# Reading a nanobody interface, swap by swap

The target is a stress-response A/B barrel domain-containing protein from Myxococcia: MIERIVLFKLKEEHCNDAARAEFAERTRNDLGALKGVRSVSVGVPADEASEASWDISIVVRFDSMDDVRRYISDPEHRAYVDGYAAPRIEVRKAWNFEV

The starting binder is a nanobody (VHH) of 121 residues: QVQLVETGGGLVQPGGSLRLSCAASGFRFDFATMGWARQVPGKGLEWVSYIYDDDFTEYQDSVKGRFTISRDNAKSTVYLQMNSLKPEDTAVYYCATYRYDVEEGRLVASWGQGTQVTVSS

Predicted complex (target, then binder):
Amino acid sequence: MIERIVLFKLKEEHCNDAARAEFAERTRNDLGALKGVRSVSVGVPADEASEASWDISIVVRFDSMDDVRRYISDPEHRAYVDGYAAPRIEVRKAWNFEV
Amino acid sequence: QVQLVETGGGLVQPGGSLRLSCAASGFRFDFATMGWARQVPGKGLEWVSYIYDDDFTEYQDSVKGRFTISRDNAKSTVYLQMNSLKPEDTAVYYCATYRYDVEEGRLVASWGQGTQVTVSS
Repeated sequence: MIERIVLFKLKEEHCNDAARAEFAERTRNDLGALKGVRSVSVGVPADEASEASWDISIVVRFDSMDDVRRYISDPEHRAYVDGYAAPRIEVRKAWNFEV
Repeated sequence: QVQLVETGGGLVQPGGSLRLSCAASGFRFDFATMGWARQVPGKGLEWVSYIYDDDFTEYQDSVKGRFTISRDNAKSTVYLQMNSLKPEDTAVYYCATYRYDVEEGRLVASWGQGTQVTVSS
């Protein structure tokens, strides 16, 4: 099983509680429906120190790295990234772990 | 406006090398899947290689071990290093990306103008 962890820092105009909550809900809905996704968890900062670091956390689980590759290039995933996420994000970091 | 501009094509002998470059603009390059496709004379368009936004790479079997795709996000540029070239690699090489076009509300492929690679003795 693969656990993909993604962190986003949002553009400054989106660094507020309402914008983070909206981003997280859209992300849960869009990514949770994709092929090969076993589960998705999306978080917002729990305290002020965390707000200073990252605005959005995403944990997505897959059966294999082949599923991760198909997910990354899936047209519906590209729709989320290009149409929603990318215009709102300042920085992205992502990792894939075996679990 | 999405723009993809390929350079680096040319005439080489079998066994030679070329490095293709593709300068990209008009979209968020660091989140894009980038790739190369080729139009072989008398055949349809076929994919060659692509590189994901997290730097995973894939290659057509006929080019594995000979071609290397890479990207430089700071320069918004994708590269294709082609080694051990064969006459069968003769084609027009296109840089490509897939992206969701917000204005059109659908996924679109965007292509460069292509660069000719000719492998001939």

The site spans a helical surface of the target, including M65, R69, I72, S73, R78 and D82, and neighboring strands carrying R4 and R92. It mixes hydrophobic patches with positively charged arginines. The nanobody meets it with its binding loops: CDR1 (R28, F31), CDR2 (Y52, D53, D54, F56) and CDR3 (Y100, L107). Numbering is sequential along each chain, not by an antibody scheme, and residues belong to the binder unless marked as the target's.

Each swap's effect is inferred from how a model scores the predicted interface, so structures and outcomes alike are computed, not measured. Every mutant is made from, and compared with, the parent sequence, meaning the best design so far.

## D to T at position 53

Q: What happens when this CDR2 aspartate becomes a neutral threonine?

A: Predicted affinity is about unchanged, and the parent sequence stays. Salt bridges to target R78 and R92 disappear, as does a backbone hydrogen bond to the latter, though threonine still rests against that arginine. A small polar residue apparently suffices here.

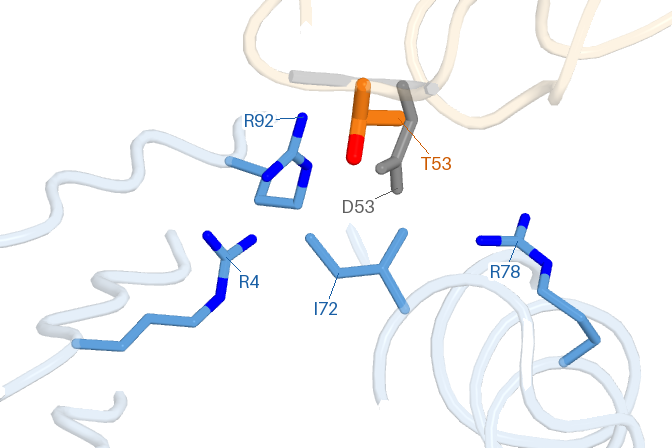
D to T at position 53 near target R4, R78 and R92, with the old side chain gray, the new one orange and target residues blue. Only one of the repeated predictions is pictured each time, with dashes for its possible hydrogen bonds; the description keeps to bonds found in a majority of the models.

## F to S at position 31, L to A at position 107

Q: How does the binder fare with smaller side chains in CDR1 and CDR3?

A: Predicted affinity decreases. In the parent sequence, F31 lies against target A86, I89 and R92, and L107 against target R78. The mutant cannot be placed reliably, perhaps because it gives up hydrophobic surface, but either swap could be responsible.

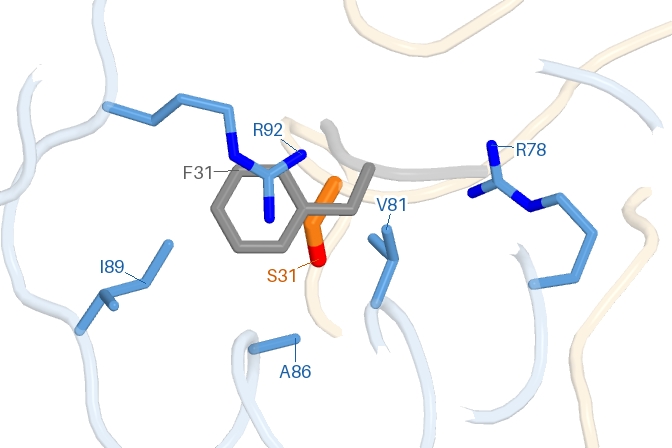
F to S at position 31, with target R78, A86, I89 and R92.

## D to E at position 30, T to L at position 33

Q: What if two CDR1 side chains grow longer?

A: The score is about level, so neither swap is kept. E30 loses a faint contact with target R92, and L33, like threonine, only grazes target R78. Elsewhere, E58 gains a salt bridge to target R69, while Y52 leaves target S73 and F56 leaves target I72. Gains and losses may cancel.

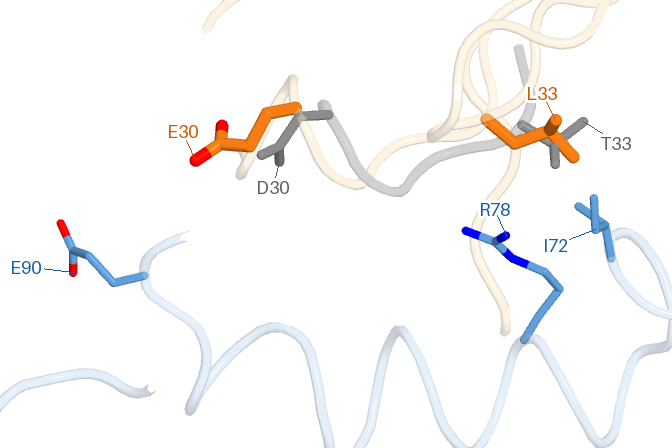
D to E at position 30 and T to L at position 33, with target I72, R78 and E90.

## E to R at position 58, Y to K at position 100

Q: What does added positive charge in CDR2 and CDR3 do?

A: It is expected to reduce affinity sharply, and no dependable complex emerges. E58 only brushes target R69, whereas Y100 sits against target A79 and D82. Losing the ring, or bringing positive charges toward an arginine-rich site, could explain the drop.

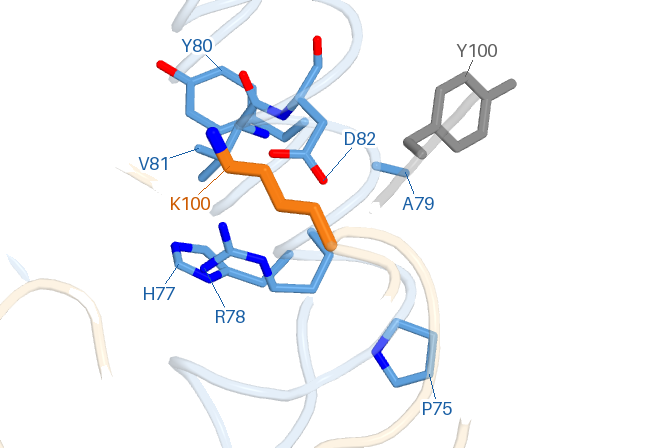
Y to K at position 100, overlaid on the parent's pose near target R78, A79 and D82.

## Y to R at position 52

Q: How does arginine compare with this CDR2 tyrosine?

A: They are roughly equal by the score, and tyrosine stays. The ring contacts target I72 and S73. Arginine reaches along target R69 and I72, hydrogen bonding to the former's backbone and to target S73. Losses elsewhere, including the D54 salt bridge to target R4, may offset these bonds.

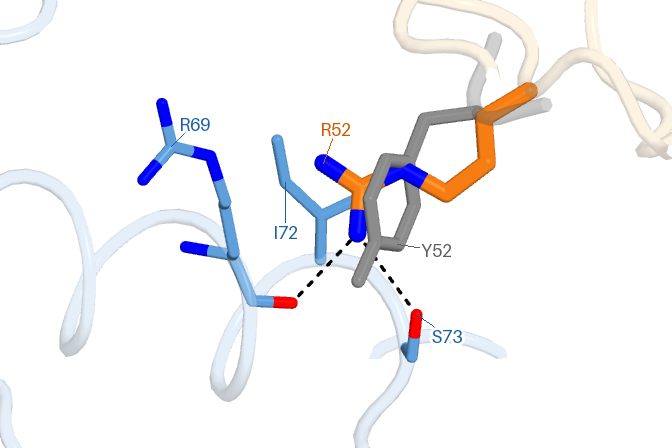
Y to R at position 52, with target R69, I72 and S73.

## F to V at position 31

Q: What follows when valine replaces this CDR1 ring?

A: Predicted affinity increases, and the mutant becomes the parent sequence. Valine keeps the backbone hydrogen bond to target R78 but gives up contact with target A86, I89 and R92. The ring therefore seems dispensable, although the contacts do not explain the gain.

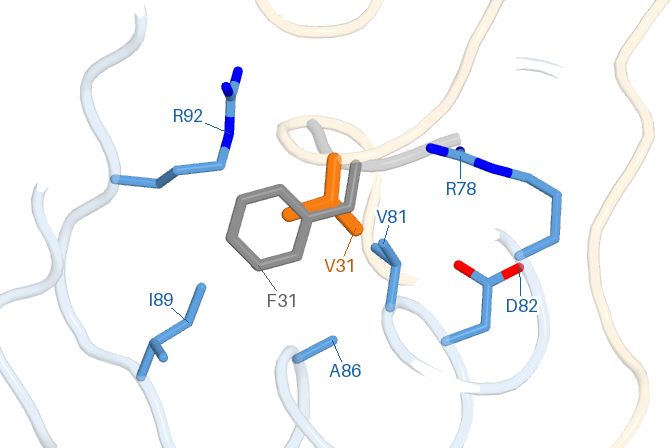
F to V at position 31, with target R78, V81, A86, I89 and R92.

## A to P at position 109

Q: What does proline do at this CDR3 position?

A: The mutant is far inferior by the score and has no reliable placement. A109 makes no lasting target contact, so the cause is presumably indirect. Proline restricts the backbone, which may disturb the loop in this particular sequence.

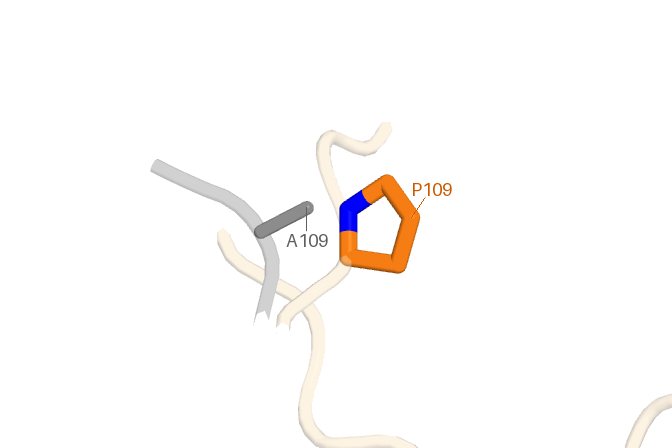
A to P at position 109, overlaid on the parent's pose, with no target residue close enough to draw.

## A to S at position 32, D to I at position 53

Q: Suppose CDR1 gains a hydroxyl while CDR2 trades an acid for a hydrophobe?

A: Predicted affinity decreases steeply, and the binding geometry becomes uncertain. A32 has no stable target partner, but D53 forms a salt bridge with target R78 and a backbone hydrogen bond with target R92. Isoleucine may suit those arginines poorly, though this pair cannot isolate its effect.

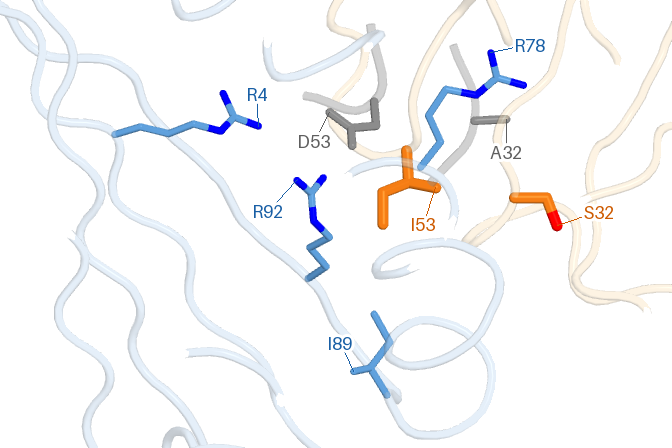
A to S at position 32 and D to I at position 53, with target R4, R78 and R92.

## V to S at position 31, T to N at position 33

Q: How does a more polar CDR1 fare?

A: It is expected to reduce affinity greatly, with no convincing fit. V31 bonds through its backbone to target R78, which T33 skims. Serine could in principle keep that bond, so lost nonpolar surface or an altered loop shape is the likelier cause.

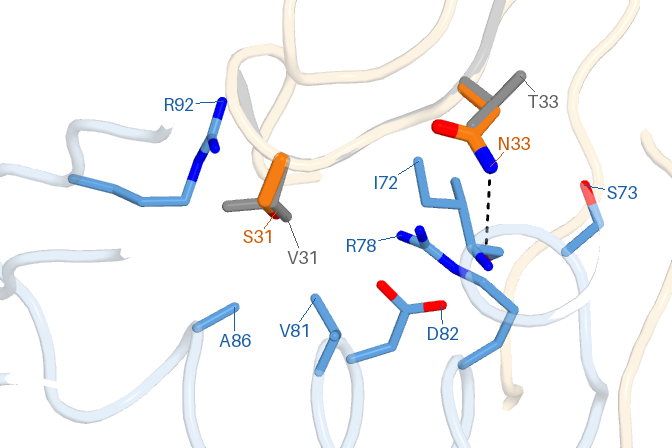
V to S at position 31 and T to N at position 33, with target I72, R78 and V81.

## D to E at position 30, F to T at position 56

Q: What about a longer CDR1 acid and a smaller CDR2 side chain?

A: By the score this mutant is much inferior, and its position on the target is unresolved. D30 hardly reaches target R92, while F56 covers target M65, R69 and I72. Threonine may be too small and polar for that patch, but the swaps are not separated.

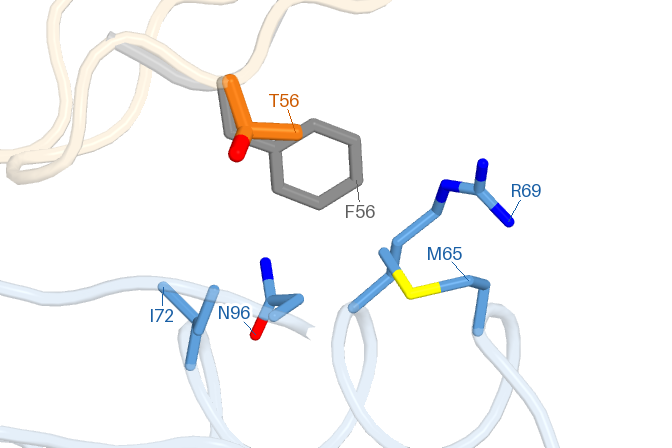
F to T at position 56, overlaid on the parent's pose near target M65, R69 and I72.

## A to D at position 32, Y to R at position 98

Q: What happens when opposite charges enter CDR1 and CDR3?

A: Predicted affinity decreases greatly, leaving no trustworthy pose. Neither original residue touches the target consistently, so the contacts offer no explanation. The charges might disrupt the nanobody's own packing.

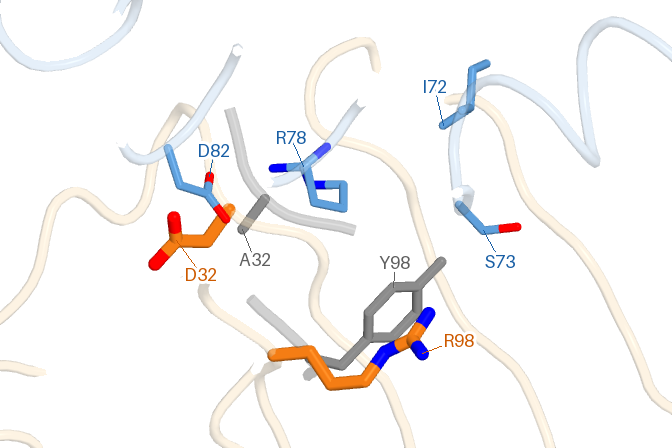
A to D at position 32 and Y to R at position 98, with target I72, R78 and D82.

## Y to N at position 100

Q: How does asparagine compare with this CDR3 tyrosine?

A: It is far inferior by the score, and the model cannot settle on a complex. Y100 lies across target R78, A79 and D82, with a backbone hydrogen bond to the last. This single swap suggests that the broad ring matters, since a short amide cannot cover as much helix.

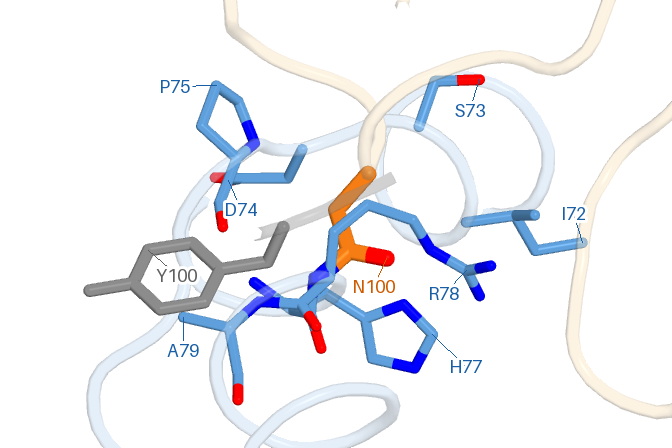
Y to N at position 100, overlaid on the parent's pose near target P75, R78 and A79.

## T to I at position 33, F to L at position 56

Q: What do aliphatic side chains do at these CDR1 and CDR2 positions?

A: Together they are expected to enhance affinity, and both enter the parent sequence. Where threonine only grazes target R78, I33 nestles against target I72, S73 and R78. L56 retains only target M65 from the ring's contacts, while Y52 picks up target R69. Fuller packing at position 33 is a plausible reason, but credit belongs to the pair.

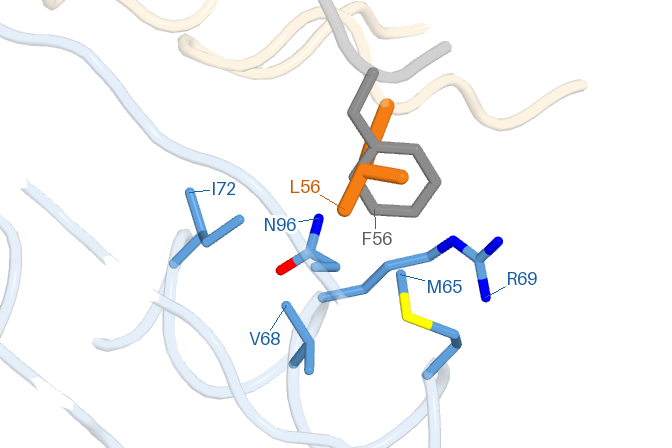
F to L at position 56, with target M65, R69 and I72.

## D to I at position 53

Q: What does this CDR2 swap do on its own?

A: Predicted affinity decreases. Aspartate now forms salt bridges with target R4 and R78, which isoleucine cannot make. I53 touches target I72 and R92, and D54 gains a salt bridge to the latter, but these apparently do not compensate.

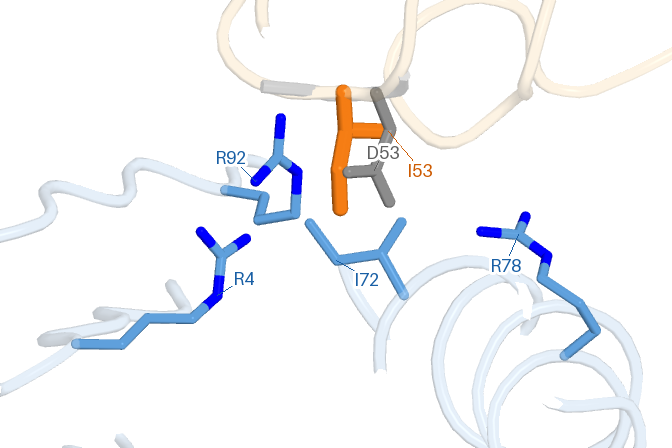
D to I at position 53, with target R4, I72, R78 and R92.

## D to Q at position 53

Q: And if the replacement is a polar glutamine?

A: A large decrease in predicted affinity follows, with no credible placement. Glutamine lacks the charge that pairs with target R4 and R78. Since neutral threonine is tolerated in the starting sequence, extra length may matter too.

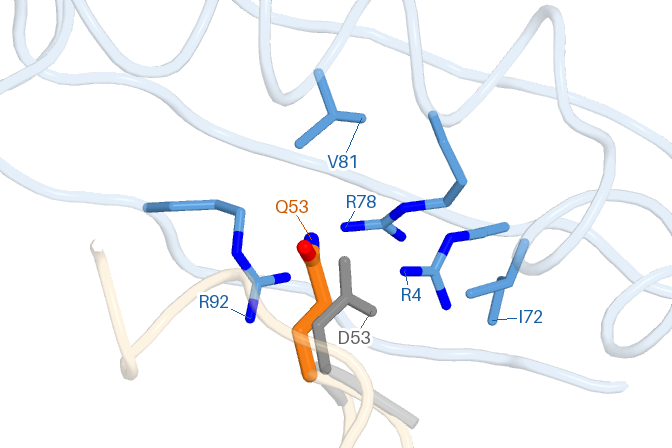
D to Q at position 53, overlaid on the parent's pose near target R4, R78 and R92.

## V to L at position 31, A to P at position 109

Q: How does a CDR1 leucine combine with the CDR3 proline?

A: The mutant is inferior by the score. L31 keeps the backbone bond to target R78 and trades contact with target V81 for target A86, I89 and R92. P109, like alanine, makes no persistent contact. Nothing in these contacts clearly accounts for the decline.

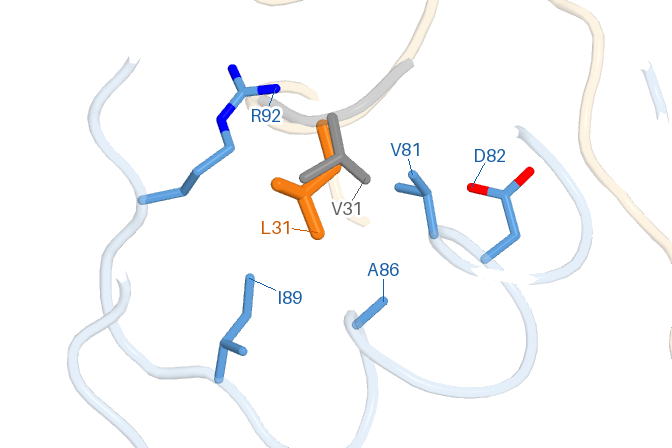
V to L at position 31, with target V81, A86, I89 and R92.

## Y to S at position 98, A to P at position 109

Q: What if that proline comes with a smaller residue elsewhere in CDR3?

A: Predicted affinity increases, and both swaps join the parent sequence. Neither position holds a target contact before or after. Perhaps serine lets the loop accommodate proline, though serine is never tested alone and the contacts give no answer.

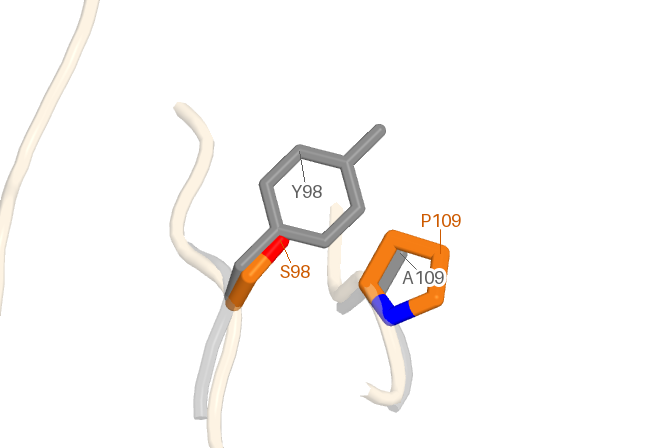
Y to S at position 98 and A to P at position 109, with no target residue close enough to draw.

## I to T at position 33, L to F at position 56

Q: With CDR3 changed, what does restoring these starting residues do?

A: It is expected to reduce affinity greatly. I33 fits against target I72, S73 and R78, whereas threonine merely brushes the first. F56 keeps leucine's contact with target R69 but loses target M65. A new salt bridge from E58 to target R69 seems unable to replace the lost packing.

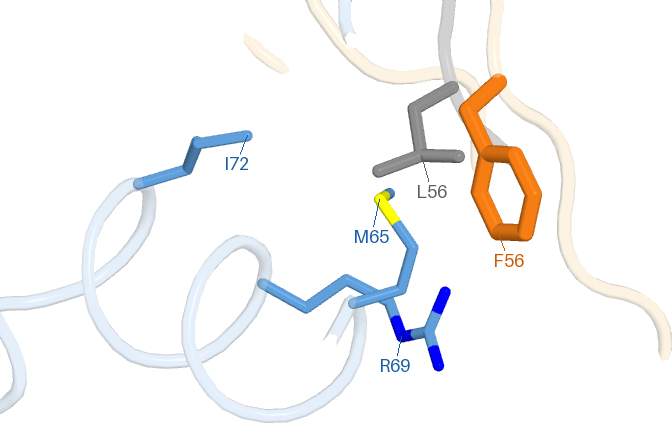
L to F at position 56, with target M65, R69 and I72.

## V to L at position 31

Q: How does the CDR1 leucine fare as a single swap?

A: Predicted affinity holds about steady, and valine stays. Leucine again preserves the backbone bond to target R78 and exchanges target V81 for target A86, I89 and R92. Meanwhile, R28 loses its hydrogen bond to the backbone of target E90. Touching more residues need not improve a design.

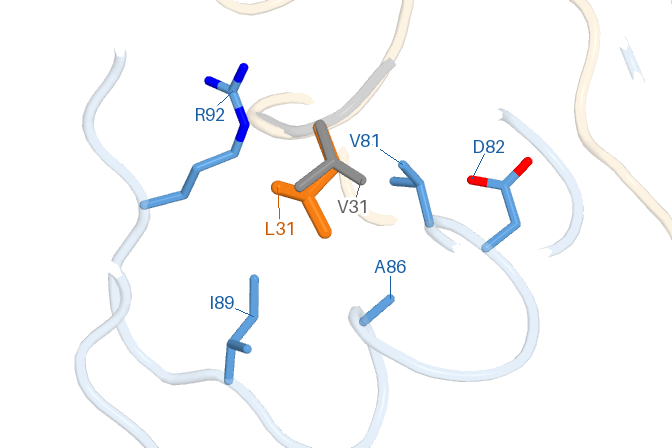
V to L at position 31, with target V81, A86, I89 and R92.

## What this target wants from a binder

The best design overall is: QVQLVETGGGLVQPGGSLRLSCAASGFRFDVAIMGWARQVPGKGLEWVSYIYDDDLTEYQDSVKGRFTISRDNAKSTVYLQMNSLKPEDTAVYYCATSRYDVEEGRLVPSWGQGTQVTVSS

It carries F to V at position 31, T to I at position 33, F to L at position 56, Y to S at position 98 and A to P at position 109. It is far superior to the start by the score, and its interface is predicted with moderate confidence.

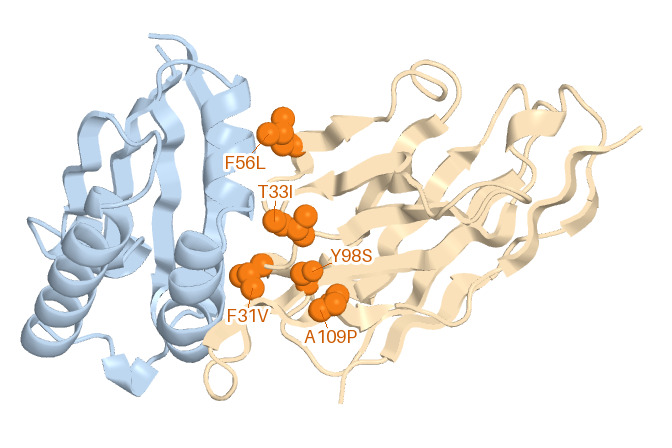
The whole final complex, with the target pale blue, the binder pale orange and side chains that differ from the start as orange spheres.

The predictions favor acids facing the target's arginines. D53 pairs with target R4, R78 and R92, and D54 with target R4. Nearby, R28 hydrogen bonds to the target backbone at A86, I89 and E90.

Along the helices they favor hydrophobic and aromatic side chains. I33 meets target I72, S73 and R78, its companion L56 meets target M65 and R69, and Y100 spans target R78, A79 and D82. Y52 and L107 add packing, though arginine scores similarly at position 52. Position 31 suits valine or leucine, with its backbone bonded to target R78. Away from direct contact, S98 and P109 are favored together.

The predictions disfavor isoleucine or glutamine at position 53, loss of the ring at position 100, and proline at position 109 while Y98 remains. Serine at position 31, threonine at position 56 and polar residues at position 32 also merit caution, although they appear only in double mutants.